The target is General stress protein 26 from Chitinophagaceae.

Target sequence: MEKNLHSAEAVAKYKSLVSAIGTCMFTTSGESGHHASRPMAIVDVDDDANTWFFTSLNSEKIKDIRNDQDVAMIFAHPGKEIYVDVKGRAAIITDRATMESKWNPIVKVWFPEGVDSPDICLLKVKTDEAHYWDSDSSKMMQAFKMLASVVTGQNLVKGVHGDLNL

Starting minibinder sequence: HKSSSDRKKDIMQKLQAAQAIIDVPKYVLPDDDSDDGVKKVKKEAKKILDKYGYDESFLEDLF

Co-folded model of the target and the binder:
């Protein structure tokens, strides 16, 4: 039962912070332990704390994700000292109905044929663990450490600030 | 190379540029879905890249 230290409040806070920031450094793992990071813009954050992106099937990030679905996202608010550090697992979604449900006209700039674009896909990142810093309340950051992996440990906490470069 | 403070500033600058670029379609595109609207958004994005000192490879990763 067990991992319900996080609550509807924690999910609502995650959605609020991540949506307010809107962009992250998205880190993927390639073969031989190679890591790559790039800025990416979200299209949605859902009520299960999944974070959604449109991207290209031809991108290096997709090649990496097919090899290793473990990803990291760092959201940093440009005007406030608010940060969210996320560990998750990415799934590649090409189902047309799902892509239509997440469609945003802004995406048309990058995918002119819409959901009919031959290389368009969604990335769905399921959150395994998230930690955040909020300059308005450091105690809120402690409360939200209860995310999915709190009981498992110190390895993830010690990596929160950690450098993801190789 | 750089201190951890300098690396934090570099990351924040990249995220600021990314945010500015993704916001362009919000004030350009809703009034103009045509090829001209797409060109205007891309032109504005290039101005933002120039302001931050990045090249077009920045855009290729953003989506």
């Amino acid at each position: 039962m067990e991992k319900n230290l996080h609550s509807a409040e924690a999910v609502a806070k995650y959605k609020s912070l991540v949506s307010a920031i809107g962009t992250c450094m998205f880190t993927t793992s390639g073969e031989s332990g190679h890591h790559a990071s790039r800025p990416m813009a979200i299209v949605d954050v859902d009520d299960d704390a999944n974070t959604w992106f449109f991207t290209s099937l031809n991108s290096e990030k997709i090649k990496d994700i097919r090899n290793d679905q473990d990803v990291a996202m760092i959201f940093a608010h440009p005007g406030k000292e608010i940060y969210v550090d996320v560990k998750g697992r990415a799934a590649i979604i090409t189902d047309r109905a799902t892509m239509e449900s997440k469609w945003n006209p802004i995406v048309k700039v990058w995918f002119p044929e819409g959901v009919d674009s031959p290389d368009i896909c969604l990335l769905k990142v399921k959150t395994d663990e998230a930690h955040y810093w909020d300059s308005d309340s450091s105690k809120m950051m402690q409360a939200f450490k209860m995310l999915a992996s709190v009981v498992t440990g110190q390895n993830l906490v010690k990596g929160v600030h950690g450098d993801l470069n190789l | 190379h750089k201190s951890s403070s300098d690396r934090k500033k570099d990351i924040m600058q990249k995220l600021q540029a990314a945010q500015a670029i993704i916001d362009v379609p919000k004030y350009v595109l809703p009034d103009d879905d045509s090829d001209d609207g797409v060109k205007k958004v891309k032109k504005e994005a290039k101005k933002i890249l120039d302001k931050y000192g990045y090249d077009e490879s920045f855009l290729e990763d953003l989506f």

All structures, and all verdicts on whether a mutation helps, harms or preserves binding, are computed rather than measured.

## Trial 1: Gln19 and Phe63

With the starting binder as the baseline, what does p.Gln19Ile/p.Phe63Gln do?

Predicted affinity decreases. In the baseline, binder Gln19 in helix 1 only grazes target Ile21 and Thr23, while the binder's terminal Phe63 rests against target Trp110. The variant cannot be placed reliably. Polar glutamine may be a poor partner for tryptophan, but neither mutation is tested alone.

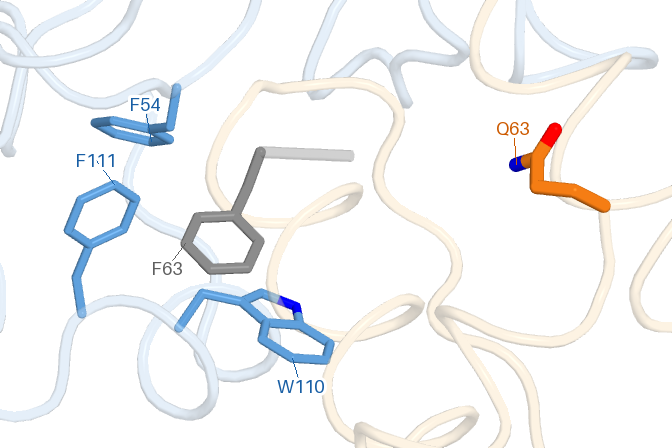
Close-up of p.Phe63Gln laid onto the baseline pose, with the old side chain gray, the new one orange and target Phe54, Trp110 and Phe111 blue. These views use one predicted model apiece and draw its polar contacts as dashes; the text goes by what most predictions agree on, which may be fewer bonds.

## Trial 2: Arg7 and Phe63

How does p.Arg7Glu/p.Phe63Met compare with the starting binder?

It ranks higher and becomes the baseline. Binder position 7, in helix 1, has no stable target contact before or after. Met63 keeps the contact with target Trp110, adds Phe54 and forms backbone hydrogen bonds to target Thr55 and Lys61. Elsewhere, binder Val38 meets target Lys108, and target Trp110 gains packing from binder Leu62 and a backbone hydrogen bond from binder Leu59. Flexible methionine may help the chain end settle, although Glu7 could also contribute.

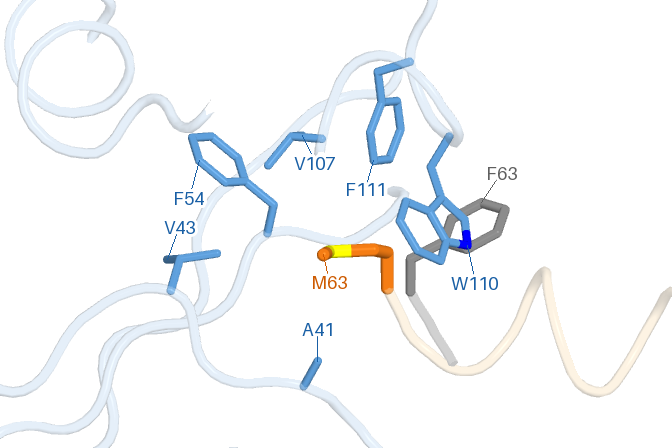
The p.Phe63Met site with target Phe54, Val107 and Trp110.

## Trial 3: Ile22 and Leu62

What follows from p.Ile22Val/p.Leu62Tyr?

The predicted effect is strongly negative. Binder Ile22 in helix 1 normally touches target Ala41. Binder Leu62 in helix 3 nestles against target Pro39, Met40 and Trp110, and its backbone hydrogen bonds to that of Ala41. No dependable pose emerges for the variant. Valine may reach too little, tyrosine may crowd the site, or both.

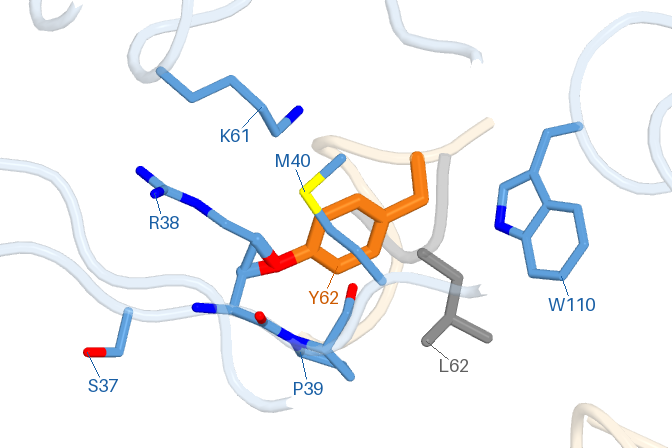
The p.Leu62Tyr site with target Pro39, Met40 and Trp110.

## Trial 4: Phe58 and Met63

Where does p.Phe58Gln/p.Met63Phe rank against the baseline?

It ranks lower, and its placement is uncertain. Binder Phe58 in helix 3 loses the ring that lies against target Pro39, and the binder's Met63, which touches target Phe54 and Trp110, reverts to phenylalanine. Aromatic rings stack well on proline, so either mutation could be responsible.

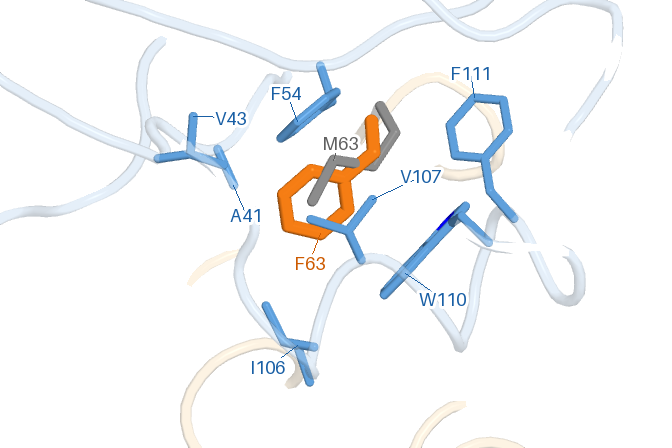
The p.Met63Phe site with target Phe54, Val107 and Trp110.

## Trial 5: Met12 and Leu62

How does the binder respond to p.Met12Gln/p.Leu62Val?

Predicted affinity decreases sharply, with no trustworthy model of the complex. Binder Met12 in helix 1 only brushes target Ala76 and Pro78, whereas binder Leu62 sits against target Pro39, Met40 and Trp110. Valine is shorter and less suited to helices, which makes it the likelier cause, though an unproven one.

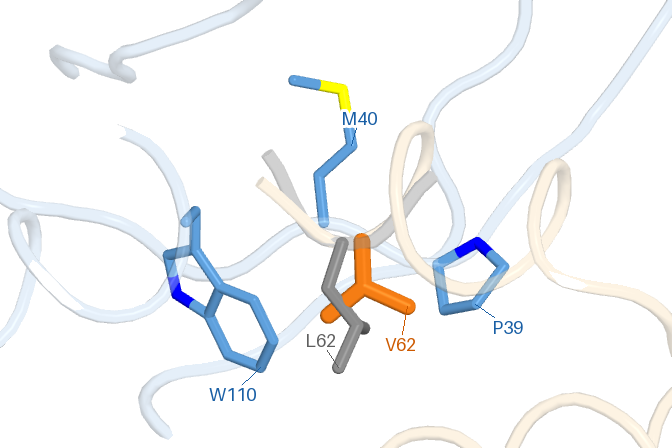
The p.Leu62Val site with target Pro39, Met40 and Trp110.

## Trial 6: Phe58 and Asp61

What happens when helix 3 carries p.Phe58Glu/p.Asp61Ile?

The pair is predicted to weaken binding greatly. In the baseline, binder Phe58 covers target Pro39 and binder Asp61 lies against target Arg38. The new contacts cannot be assigned, but a charge beside proline and a hydrocarbon beside arginine both look like poorer matches.

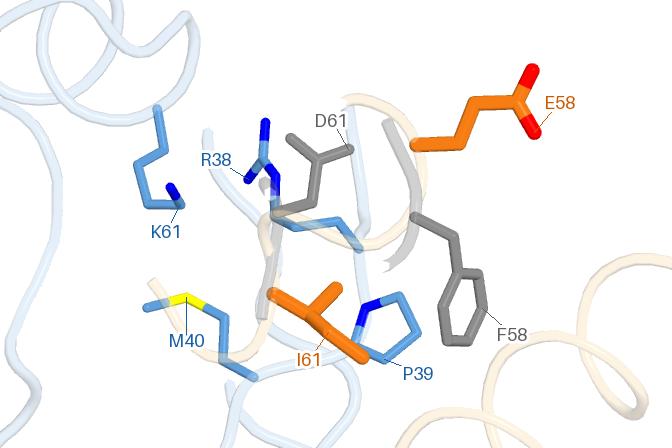
The p.Phe58Glu/p.Asp61Ile sites with target Arg38, Pro39, Met40 and Lys61.

## Trial 7: Ile22

What does p.Ile22Pro do by itself?

The variant ranks far lower and finds no reliable pose. Binder Ile22 supplies a nonpolar contact with target Ala41. Proline lacks the backbone hydrogen that helical hydrogen bonding requires, so it probably distorts helix 1 as well as disturbing that contact.

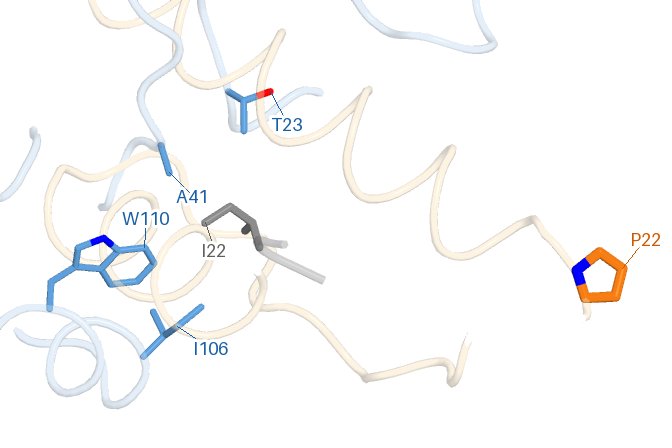
The p.Ile22Pro variant laid onto the baseline pose, with target Thr23, Ala41, Ile106 and Trp110.

## Trial 8: Glu60

Does p.Glu60Gly raise, lower or preserve predicted affinity?

Predicted affinity decreases. Binder position 60 only skims target Trp110 with either residue, so local contacts do not explain the result. Farther away, binder Val38 loses its contact with target Lys108. Glycine may loosen helix 3 and shift how the binder sits.

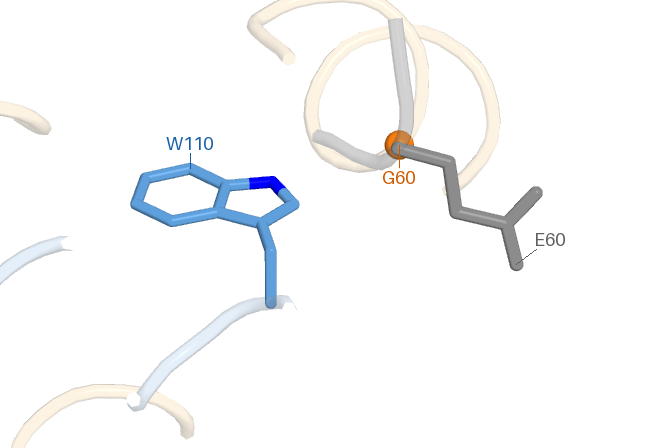
The p.Glu60Gly site with target Trp110.

## Trial 9: Leu59 and Leu62

How does p.Leu59Ile/p.Leu62Tyr fare?

Its predicted effect is strongly negative. Both binder leucines lean on target Trp110 in the baseline, and Leu59 also makes a backbone hydrogen bond to it. The variant's arrangement is unresolved. Isoleucine's branching near the backbone or tyrosine's bulk could upset this shared packing.

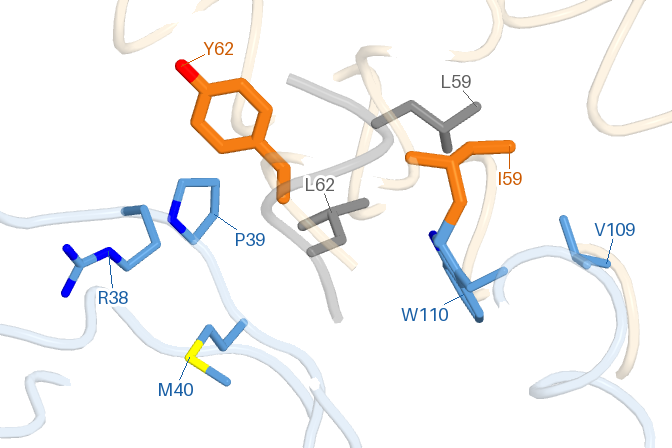
The p.Leu59Ile/p.Leu62Tyr sites with target Pro39, Met40, Val109 and Trp110.

## Trial 10: Val38, Glu60 and Leu62

What is the combined effect of p.Val38Leu/p.Glu60Pro/p.Leu62Met?

Predicted affinity decreases steeply, and the binder cannot be positioned with confidence. In the baseline, binder Val38 in helix 2 contacts target Lys108 and Val109, while binder Glu60 grazes target Trp110 and Leu62 presses against it. Proline may disrupt helix 3, but the two conservative mutations cannot be cleared of blame.

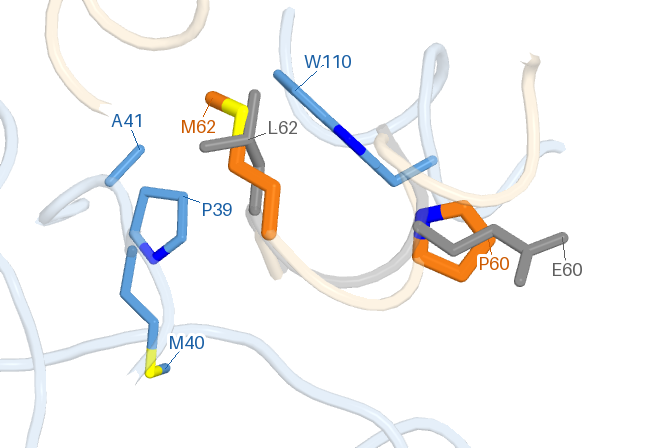
The p.Glu60Pro/p.Leu62Met sites with target Pro39, Met40, Ala41 and Trp110.

## Trial 11: Pro25 and Phe58

Where does p.Pro25Met/p.Phe58His leave the design?

It ranks far lower, without a credible pose. Binder Pro25 in helix 1 ordinarily meets target Ile106, and binder Phe58 meets target Pro39. Methionine may alter the local helix shape, while histidine offers a smaller, more polar ring. Their effects cannot be separated.

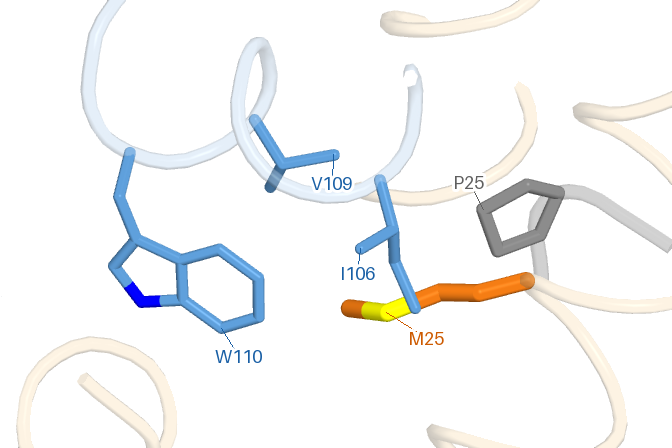
The p.Pro25Met site with target Ile106, Val109 and Trp110.

## Trial 12: Leu62

What comes of p.Leu62Asn alone?

It is predicted to weaken binding greatly, and its contacts are uncertain. Asparagine is close to leucine in size but polar, so it probably cannot replace the hydrophobic packing against target Pro39, Met40 and Trp110. The tyrosine, valine and methionine variants suggest that shape matters too, although each carries other mutations.

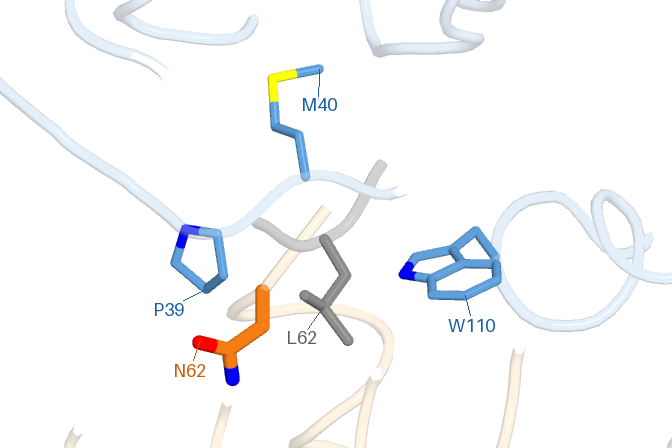
The p.Leu62Asn site with target Pro39, Met40 and Trp110.

## Trial 13: Asp61

How does p.Asp61Leu change the prediction?

The predicted effect is strongly negative, with no settled placement. Binder Asp61 lies against target Arg38, and leucine removes a negative charge from beside that positive side chain. Lost electrostatic complementarity is a plausible reason, and it also fits the isoleucine variant in trial 6.

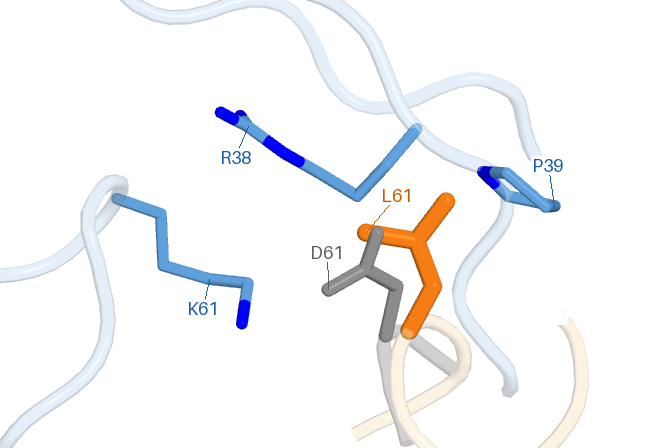
The p.Asp61Leu site with target Arg38, Pro39 and Lys61.

## Trial 14: Met63

What does p.Met63Lys do at the binder's terminus?

Predicted affinity decreases sharply. Binder Met63 tucks against target Phe54 and Trp110, whereas the lysine variant has no convincing pose. Lysine is similarly long and flexible, but its charged tip is probably costly to bury among these nonpolar rings.

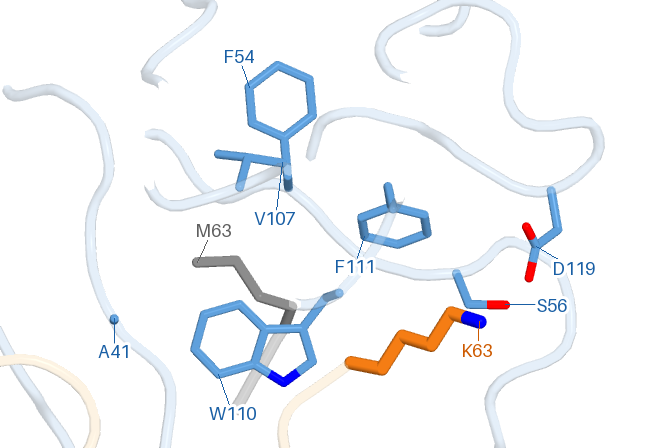
The p.Met63Lys site with target Phe54, Val107, Trp110 and Asp119.

## Trial 15: Ile22

What comes of p.Ile22Met?

It is predicted to strengthen binding greatly, and the variant becomes the baseline. Binder Met22 keeps isoleucine's contact with target Ala41 and also reaches target Trp110. Its longer, unbranched side chain appears to span a gap that isoleucine, valine and proline cannot, linking helix 1 to the tryptophan already held by helix 3.

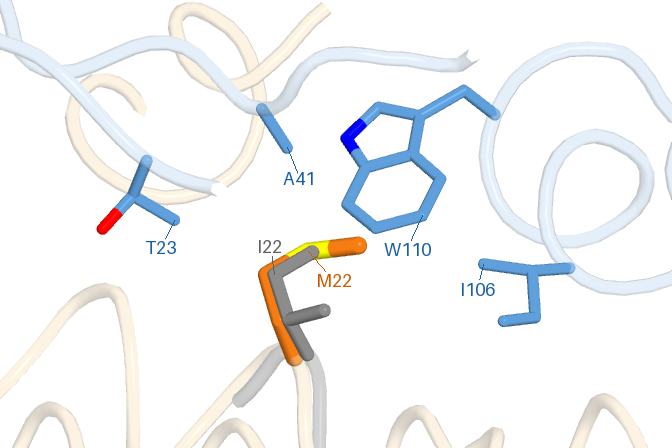
The p.Ile22Met site with target Thr23, Ala41, Ile106 and Trp110.

## Trial 16: Phe58 and Met63

How does p.Phe58Val/p.Met63Phe compare with this baseline?

It ranks far lower. Binder Val58 scarcely reaches target Pro39. Binder Phe63 retains methionine's contacts with target Phe54, Val107 and Trp110 and adds Ala41, Val43 and Ile106, but loses the backbone hydrogen bonds to target Thr55 and Lys61. Binder Leu62 gains packing against target Ala41, while binder Gln19 and Met22 part from target Pro78 and Trp110, respectively. The added packing apparently fails to repay these losses, and either mutation may be at fault.

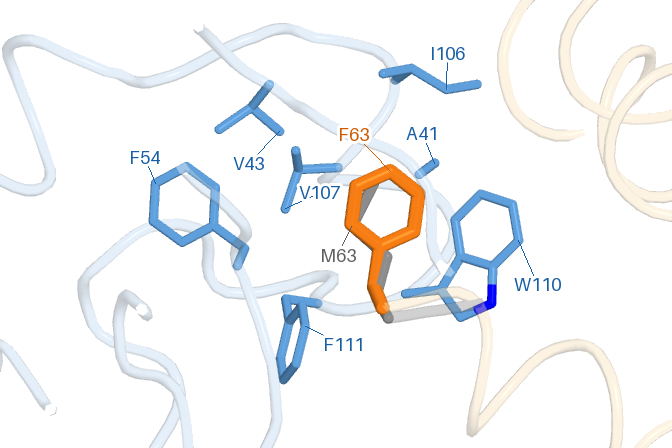
The p.Met63Phe site with target Ala41, Val43, Phe54, Ile106 and Trp110.

## Trial 17: Ser4, Val28 and Asp33

What is the effect of p.Ser4Glu/p.Val28Ile/p.Asp33Pro?

The predicted effect is positive, and all three mutations are kept. In binder helix 1, Glu4 just brushes target Ala148 where serine has no lasting contact, and position 28 has no steady partner with either residue. Binder loop position 33 keeps its backbone hydrogen bond to target Lys108, and binder Lys8 gains contact with target Phe144. Proline may stiffen the loop, but the contacts single out no mutation.

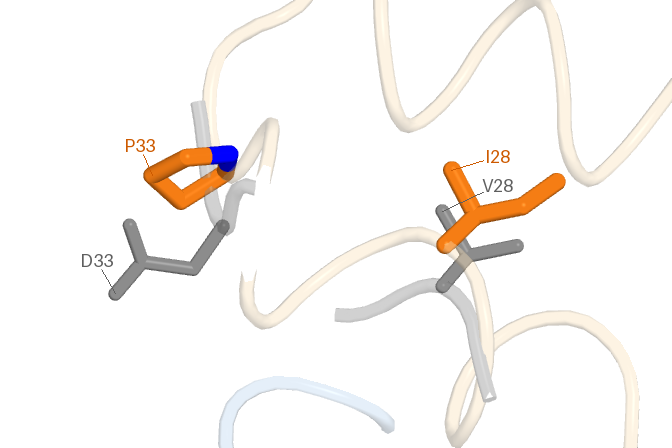
The p.Val28Ile/p.Asp33Pro sites, with no target residue near enough to be drawn.

## The resulting design

The best design overall comes from trial 17. It carries p.Ser4Glu/p.Arg7Glu/p.Ile22Met/p.Val28Ile/p.Asp33Pro/p.Phe63Met and ranks far higher than the starting binder.

Final sequence: HKSESDEKKDIMQKLQAAQAIMDVPKYILPDDPSDDGVKKVKKEAKKILDKYGYDESFLEDLM

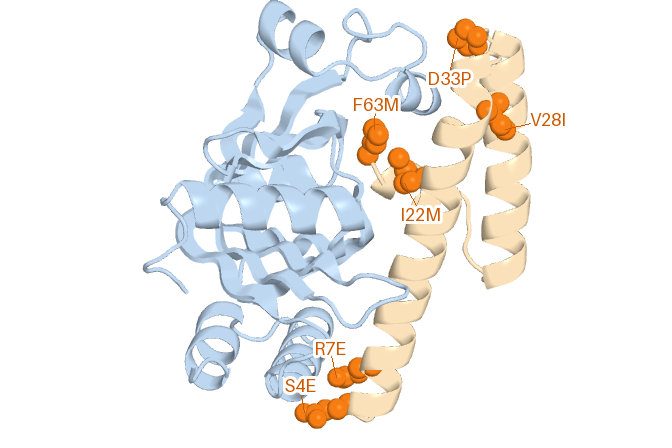
The final complex, with the target pale blue, the binder pale orange and side chains that differ from the start as orange spheres.

## What this target wants

The predictions favor nonpolar side chains fitted around target Trp110 and the stretch from Pro39 to Ala41. On the binder, that means methionine at 22 for reach, leucine at 62 and flexible, uncharged methionine at 63, with aspartate at 61 beside target Arg38. Single mutations support each of these choices. Binder Phe58 and Leu59 also appear worth keeping, though they are only changed in combination, as do the backbone hydrogen bonds near the chain end.

Around this core, the final model places binder Ile11 and Leu15 on target Met25, binder Pro25 and Leu29 on target Ile106, and binder Asp35 in a salt bridge with target Lys108. None of these is tested individually.

The predictions disfavor polar or charged replacements at binder positions 62 and 63, hydrophobic ones at 61, and helix breakers such as proline at 22 or glycine at 60. They also caution against extra packing that comes at the expense of existing hydrogen bonds and contacts.